The target is a Knr4/Smi1-like domain-containing protein from Clostridia.

Target sequence: MEKWGMFEFNTPYVGEIIEKINDVVLPNDYIEFMKKHNGGQGDIGETWLILYRLEELQEINDDYEIEVFLPGHIIIGSNGGGELYGIDNKGNYFNVPVLIDEDDVAVLGTEIELLPDKINALWE

Starting nanobody, numbered sequentially along the chain: EVQLVESGGGLVQAGGSLRLFCAASGFTTTDGFMAWLRQAPGKRREWVALINGGGSTRYADSVKDRFTISRDNAKNTVSLQMNSLKPEDTAIYFCAREDDDSRLLWGQGTQVTVSS

All structures and effects on binding described here are computed predictions, not measurements.

Step 1 makes two substitutions in the nanobody, D to F at position 31 in CDR1 and D to R at position 101 in CDR3. Predicted binding is greatly reduced. Neither aspartate has a lasting contact with the target, and their replacements gain little: F31 only grazes the target's G80, and R101 only grazes its E56. Two large side chains are added without finding a firm partner, though this step cannot show which costs more. The starting design remains the baseline.

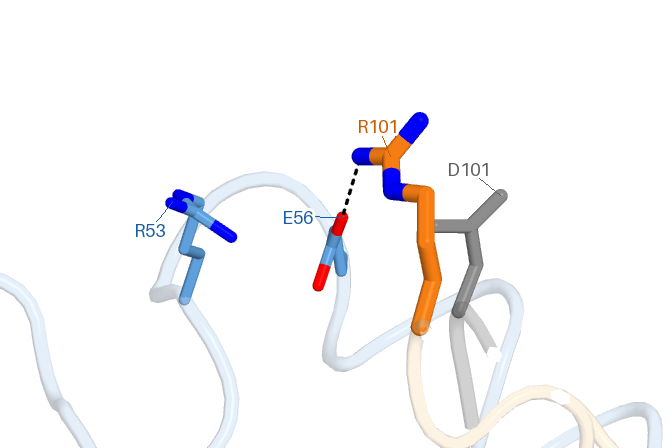
D to R at position 101, with the old side chain in gray, the new one in orange and target residues R53 and E56 in blue. These views use one predicted model apiece and draw its polar contacts as dashes; only those that persist from model to model count as bonds in the text.

Step 2 makes D to R at position 101 alone, and the design ranks lower. Arginine could in principle pair with the target's E56, but again it only brushes that residue, while the binder's L50 loses its packing against the target's G82. The drop is smaller than in step 1, which suggests that F31 adds a cost of its own in that pairing. The baseline stays.

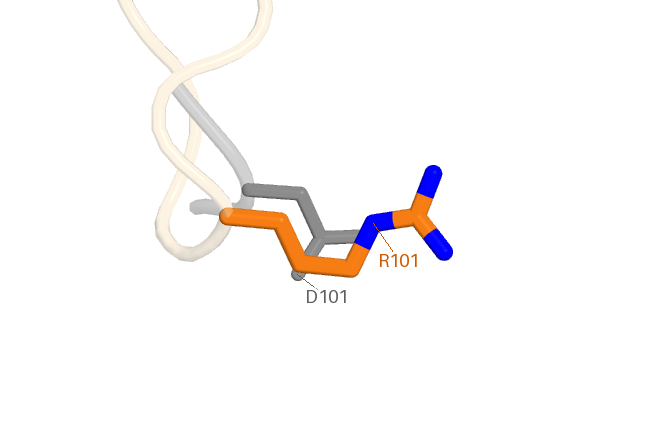
D to R at position 101, with no target residue near enough to be drawn.

Step 3 changes S to G at position 102 in CDR3. Predicted binding is improved. The serine rests against the target's Y52, whereas glycine makes only light contact with the target's I50, Y52 and Y64. The gains come elsewhere, as new hydrogen bonds from the binder's E98 to the target's S78, from the backbone of binder D100 to target Q41, and from binder R58 to the backbone of target L99. Some packing by the binder's L50 and N52 is lost in exchange.

Glycine takes up little room and allows backbone angles that other residues disfavor, so it plausibly lets the loop settle where its neighbors can form these bonds. G102 is carried forward in the new baseline.

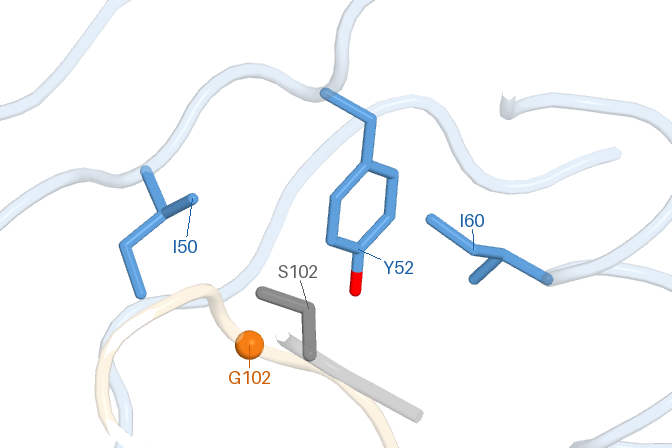
S to G at position 102, with target residues I50, Y52 and I60.

Step 4 pairs G to L at position 32 in CDR1 with D to W at position 100 in CDR3. The design ranks far lower, even though its packing increases. L32 presses on the target's G80, which the glycine only skims, and W100 lies against the target's W48 while keeping the backbone hydrogen bond to Q41. The binder's L50 and N52 also regain packing, but its R58 loses the hydrogen bond to the target's L99 backbone. The added bulk may shift how the nanobody sits, although the contacts do not explain so large a drop. Both substitutions are discarded.

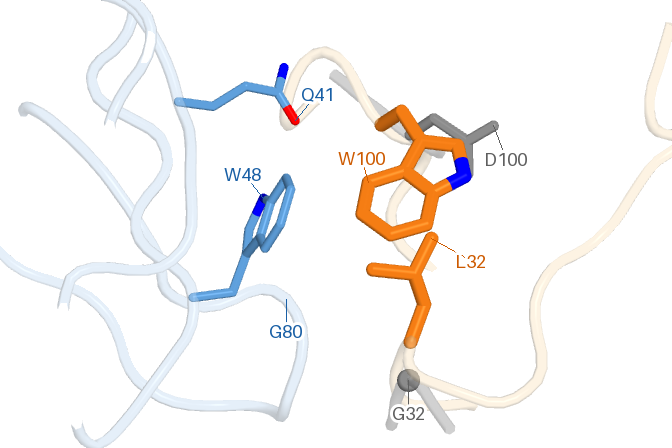
G to L at position 32 and D to W at position 100, with target residues Q41, W48 and G80.

In step 5, F to G at position 33 in CDR1 is combined with R to Y at position 103 in CDR3. Predicted binding falls sharply, and the nanobody can no longer be placed reliably on the target. In the baseline, F33 packs against the target's G81, G82 and V98 and forms a backbone hydrogen bond with G80. The binder's R103 lies along the target's E59 and I60 and makes salt bridges with E59 and D63. Glycine removes a ring that covers the target's glycine-rich loop, and tyrosine removes a positive charge facing an acidic helix. Either loss could be responsible, and neither change is kept.

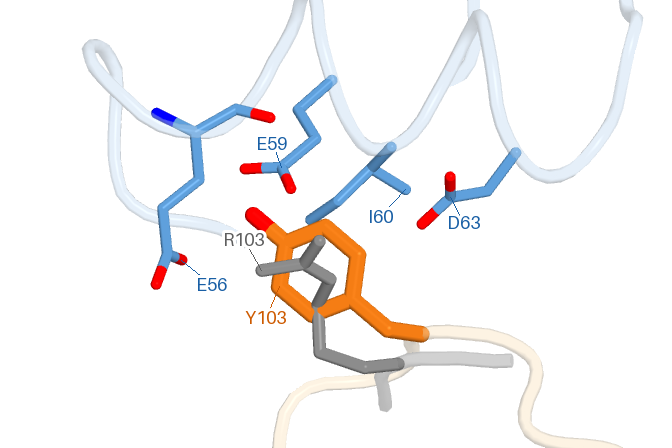
R to Y at position 103, with the variant laid onto the earlier design's pose and target residues E56, E59, I60 and D63 drawn.

Step 6 changes E to L at position 98 and D to I at position 101, both in CDR3. This variant ranks much lower and has no dependable bound arrangement. The binder's E98 packs on the target's Y64 and hydrogen-bonds to both Y64 and S78, whereas its D101 has only glancing contact with the target's Q41, I50 and Y52. A leucine side chain cannot accept hydrogen bonds from those hydroxyl groups. That makes the loss of E98 the likelier cause, though the two substitutions are not separated. The baseline holds.

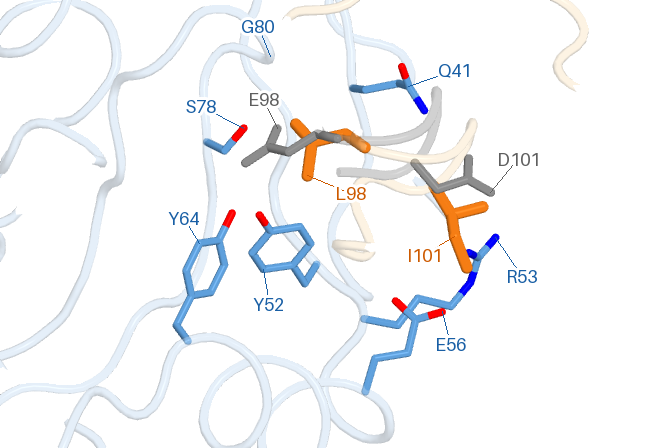
E to L at position 98 and D to I at position 101, with target residues Q41, Y52, R53, E56, Y64, S78 and G80.

Step 7 substitutes L to Y at position 50 in CDR2, and predicted binding is reduced. Leucine packs on the target's V98, and the larger tyrosine reaches both V98 and L99. The binder's D101 also gains a hydrogen bond to the target's Q41. However, the bond from binder R58 to the target's L99 backbone disappears, as it does in step 4. The ring may crowd this hydrophobic loop enough to disturb the neighboring polar contact. L50 is retained.

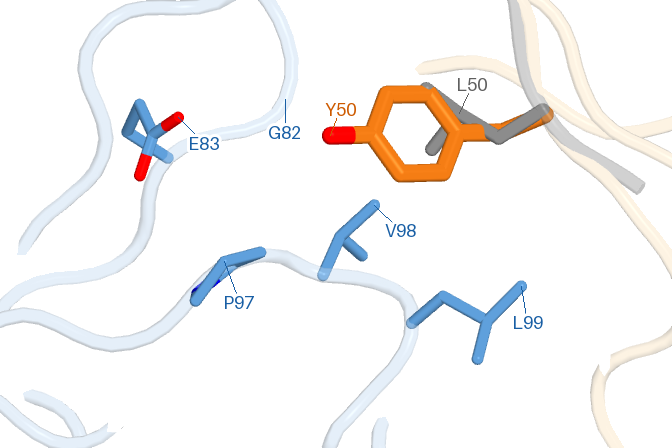
L to Y at position 50, with target residues G82, E83, P97, V98 and L99.

Step 8 introduces D to P at position 101 and G to T at position 102. The result ranks far below the baseline, with its placement on the target uncertain. Both original residues touch the target only lightly, around I50 and Y52, so little direct contact is at stake. Loop shape is a more likely explanation: proline restricts the backbone, and threonine puts a branched side chain where even serine ranks below glycine. Their separate effects are unknown, and both are dropped.

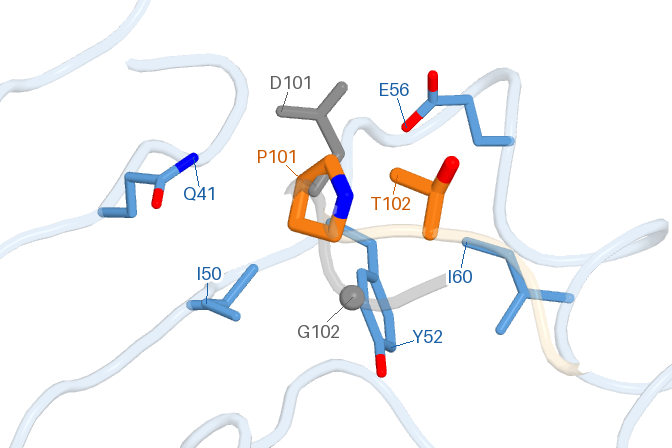
D to P at position 101 and G to T at position 102, with target residues Q41, I50, Y52, E56 and I60.

Step 9 changes D to E at position 100. Predicted binding is essentially unchanged. Both residues hydrogen-bond to the target's Q41 through their backbone, so lengthening the acidic side chain leaves the contact as it is. The baseline keeps D100.

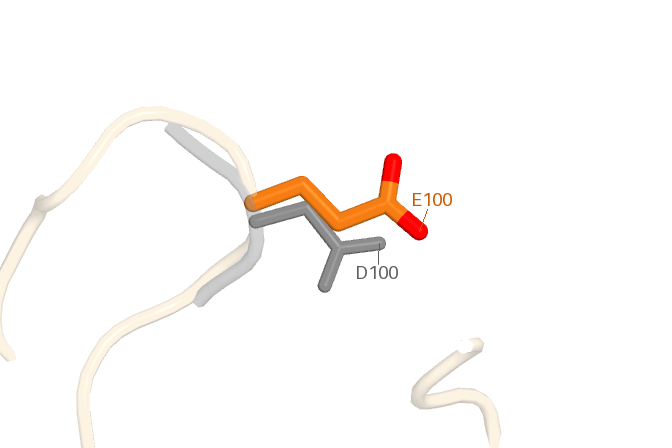
D to E at position 100, with no target residue within drawing range.

Step 10 makes D to R at position 101, now alongside G102. The design ranks about level with the baseline. The aspartate's faint contacts with the target's Q41, I50 and Y52 give way to an arginine near the target's R53, a like charge, with no salt bridge to compensate. The same substitution ranks lower in step 2, so its effect appears to depend on the rest of the loop. It is not adopted here.

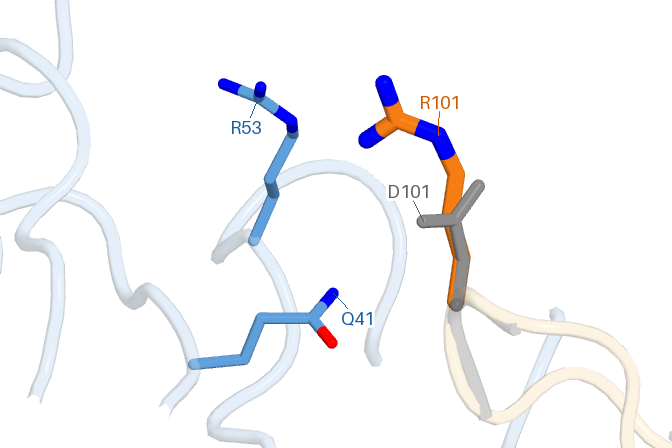
D to R at position 101, with target residues Q41 and R53.

Step 11 combines G to W at position 102 with L to M at position 104 in CDR3. Predicted binding is strongly reduced, and no trustworthy complex emerges. The binder's G102 sits close to the target's I50, Y52 and Y64, and its L104 packs against Y64. Methionine is a fairly conservative replacement for leucine, whereas tryptophan demands far more space than glycine. Crowding at position 102 would fit steps 3 and 8, but a contribution from M104 cannot be excluded. The baseline is unaltered.

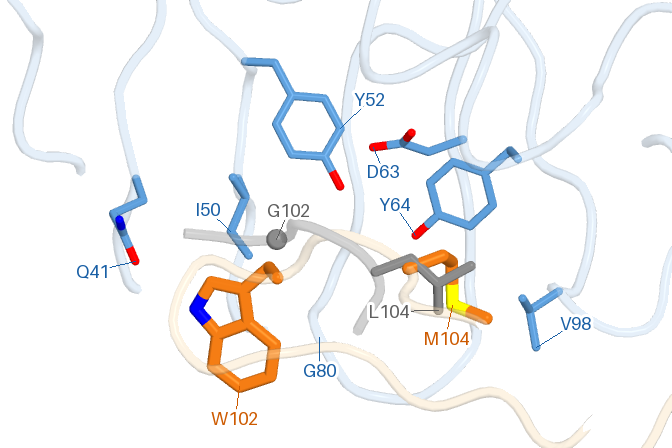
G to W at position 102 and L to M at position 104, with target residues Q41, I50, Y52, D63, Y64, G80 and V98.

Step 12 pairs D to R at position 101 with R to H at position 103. The design ranks higher. R101 is still near the target's R53, but now forms a salt bridge with its E56. H103 gives up the arginine's salt bridges to the target's E59 and D63, keeps the packing on I60, and both packs against and hydrogen-bonds to E56. The binder's framework residue W106 also comes to rest on the target's D63.

Since R101 alone makes no difference in step 10, the histidine is needed for this gain, although it is never tested by itself. A reasonable inference is that the shorter side chain at position 103 lets both residues converge on the target's E56. The pair is carried forward with G102 as the new baseline.

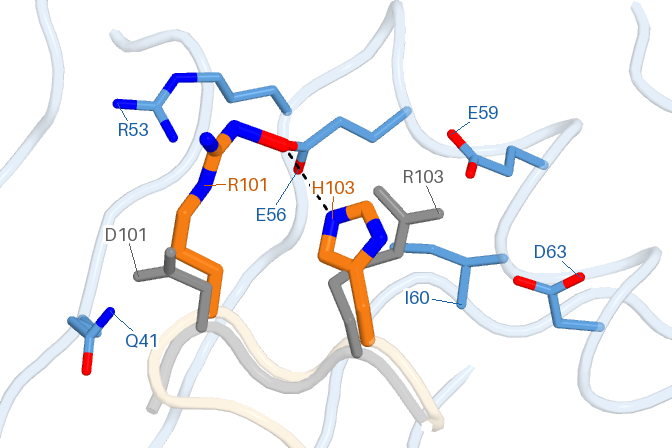
D to R at position 101 and R to H at position 103, with target residues Q41, R53, E56, E59, I60 and D63.

Step 13 makes G to Y at position 32 in CDR1 and N to D at position 52 in CDR2. Predicted binding drops steeply. Despite its size, Y32 touches the target's G80 as lightly as glycine does, while D52 packs more closely on the target's G81 than asparagine does. CDR3 gains some contacts with the target's Y52, E59 and D63. Against this, the binder's R58 loses both its hydrogen bond to the target's L99 backbone and its salt bridge to the target's D104, and binder W106 leaves D63. Bulk at position 32 may shift the nanobody, or the new negative charge may be unwelcome on this acidic target. Neither substitution is kept.

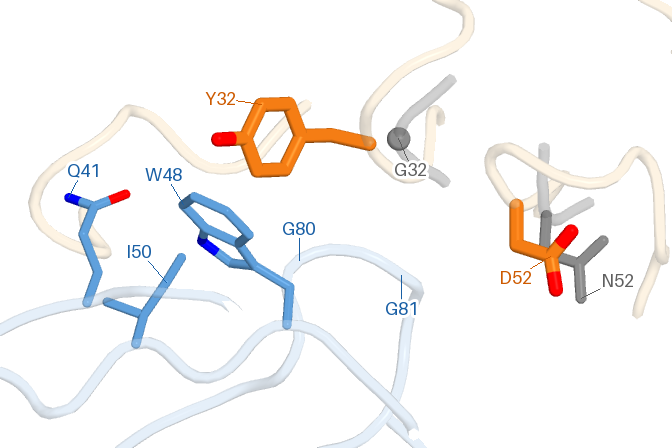
G to Y at position 32 and N to D at position 52, with target residues Q41, W48, I50, G80 and G81.

Step 14 changes T to N at position 30 in CDR1, and the ranking hardly moves. Neither small polar residue makes a persistent contact with the target, so there is little to gain or lose. T30 stays.

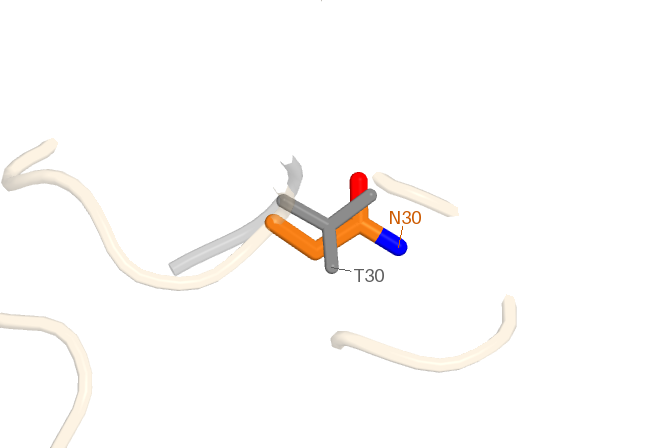
T to N at position 30, with no target residue close enough to appear.

Step 15 makes D to F at position 31 on its own. Predicted binding stays about the same. Like the aspartate, the phenylalanine finds no stable partner on the target. Any cost it carries in step 1 therefore seems specific to that design, where it grazes the target's G80. The baseline keeps D31.

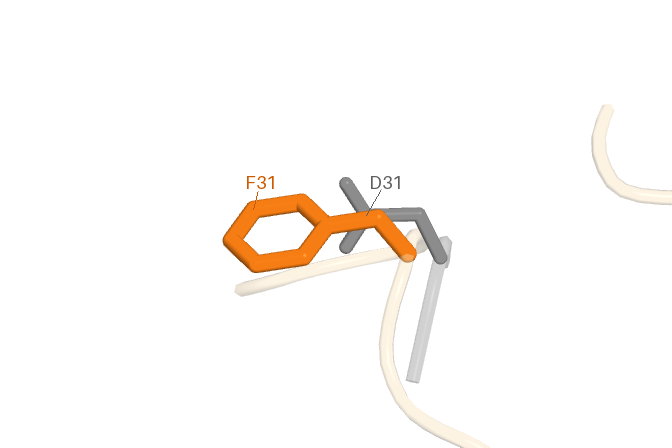
D to F at position 31, with no target residue near enough to be shown.

Step 16 makes D to E at position 100, this time alongside R101 and H103. The design ranks on a par with the baseline. As in step 9, the backbone hydrogen bond to the target's Q41 survives. The binder's E98 loses its packing on the target's Y64, but with no clear effect on the outcome. The substitution is not carried forward.

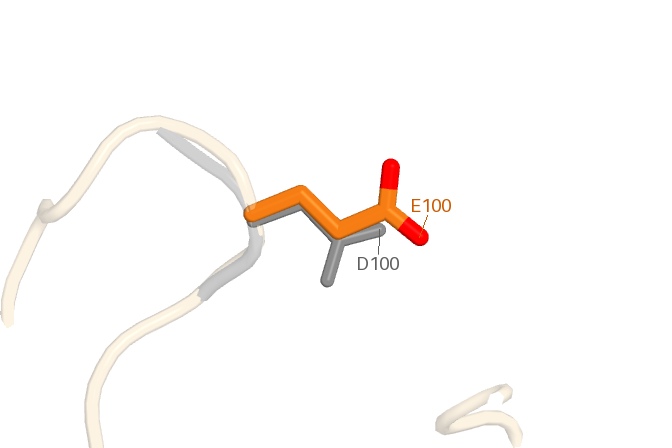
D to E at position 100, with no target residue close enough to be drawn.

The best design overall is the baseline from step 12, which carries D to R at position 101, S to G at position 102 and R to H at position 103. It ranks far higher than the starting nanobody, and its interface is predicted with confidence.

Final sequence: EVQLVESGGGLVQAGGSLRLFCAASGFTTTDGFMAWLRQAPGKRREWVALINGGGSTRYADSVKDRFTISRDNAKNTVSLQMNSLKPEDTAIYFCAREDDRGHLLWGQGTQVTVSS

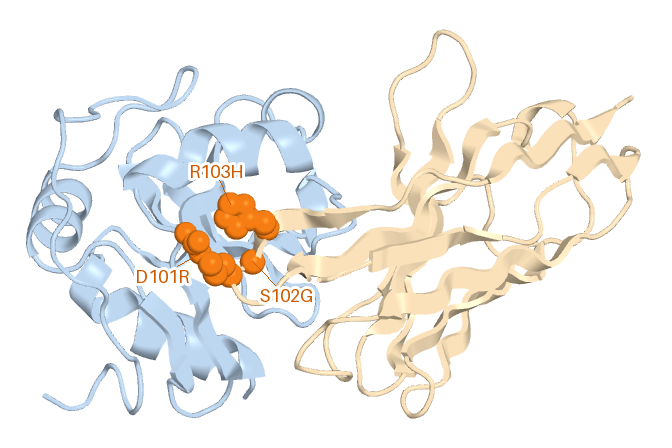
The whole final complex, with the target in pale blue, the binder in pale orange and the side chains that differ from the start as orange spheres.

On this target, the predictions favor a binder that combines hydrophobic packing with well-placed polar contacts. The binder's aromatic F33 covers the target's G80 to G82 loop and V98, its W47 packs on Y64, F69, V98 and L99, and its L104 rests on Y64. At binder position 50, leucine is preferred to the larger tyrosine. The binder's R58 supplies a long, positive side chain that reaches the target's L99 backbone and D104. In the framework, R44, R45 and W106 meet the target's V68, E65 and D63 respectively, although, like W47 and R58, they are never varied.

In CDR3, the predictions favor glycine at position 102 and the combination of arginine at 101 with histidine at 103, both directed at the target's E56. A hydrogen-bond acceptor such as glutamate appears to suit position 98, facing the target's Y64 and S78. Position 100 binds through its backbone and accepts either acidic residue, while positions 30 and 31 offer no gain with the residues tried.

The predictions argue against larger side chains at binder position 102 and against changes that break the hold of R58. Bulk at position 32 and removal of F33 or E98 also look unfavorable, though that evidence comes only from paired substitutions. Extra hydrophobic contact is no guarantee of better predicted binding here, and a charged residue appears to help only when the surrounding loop brings it to a partner.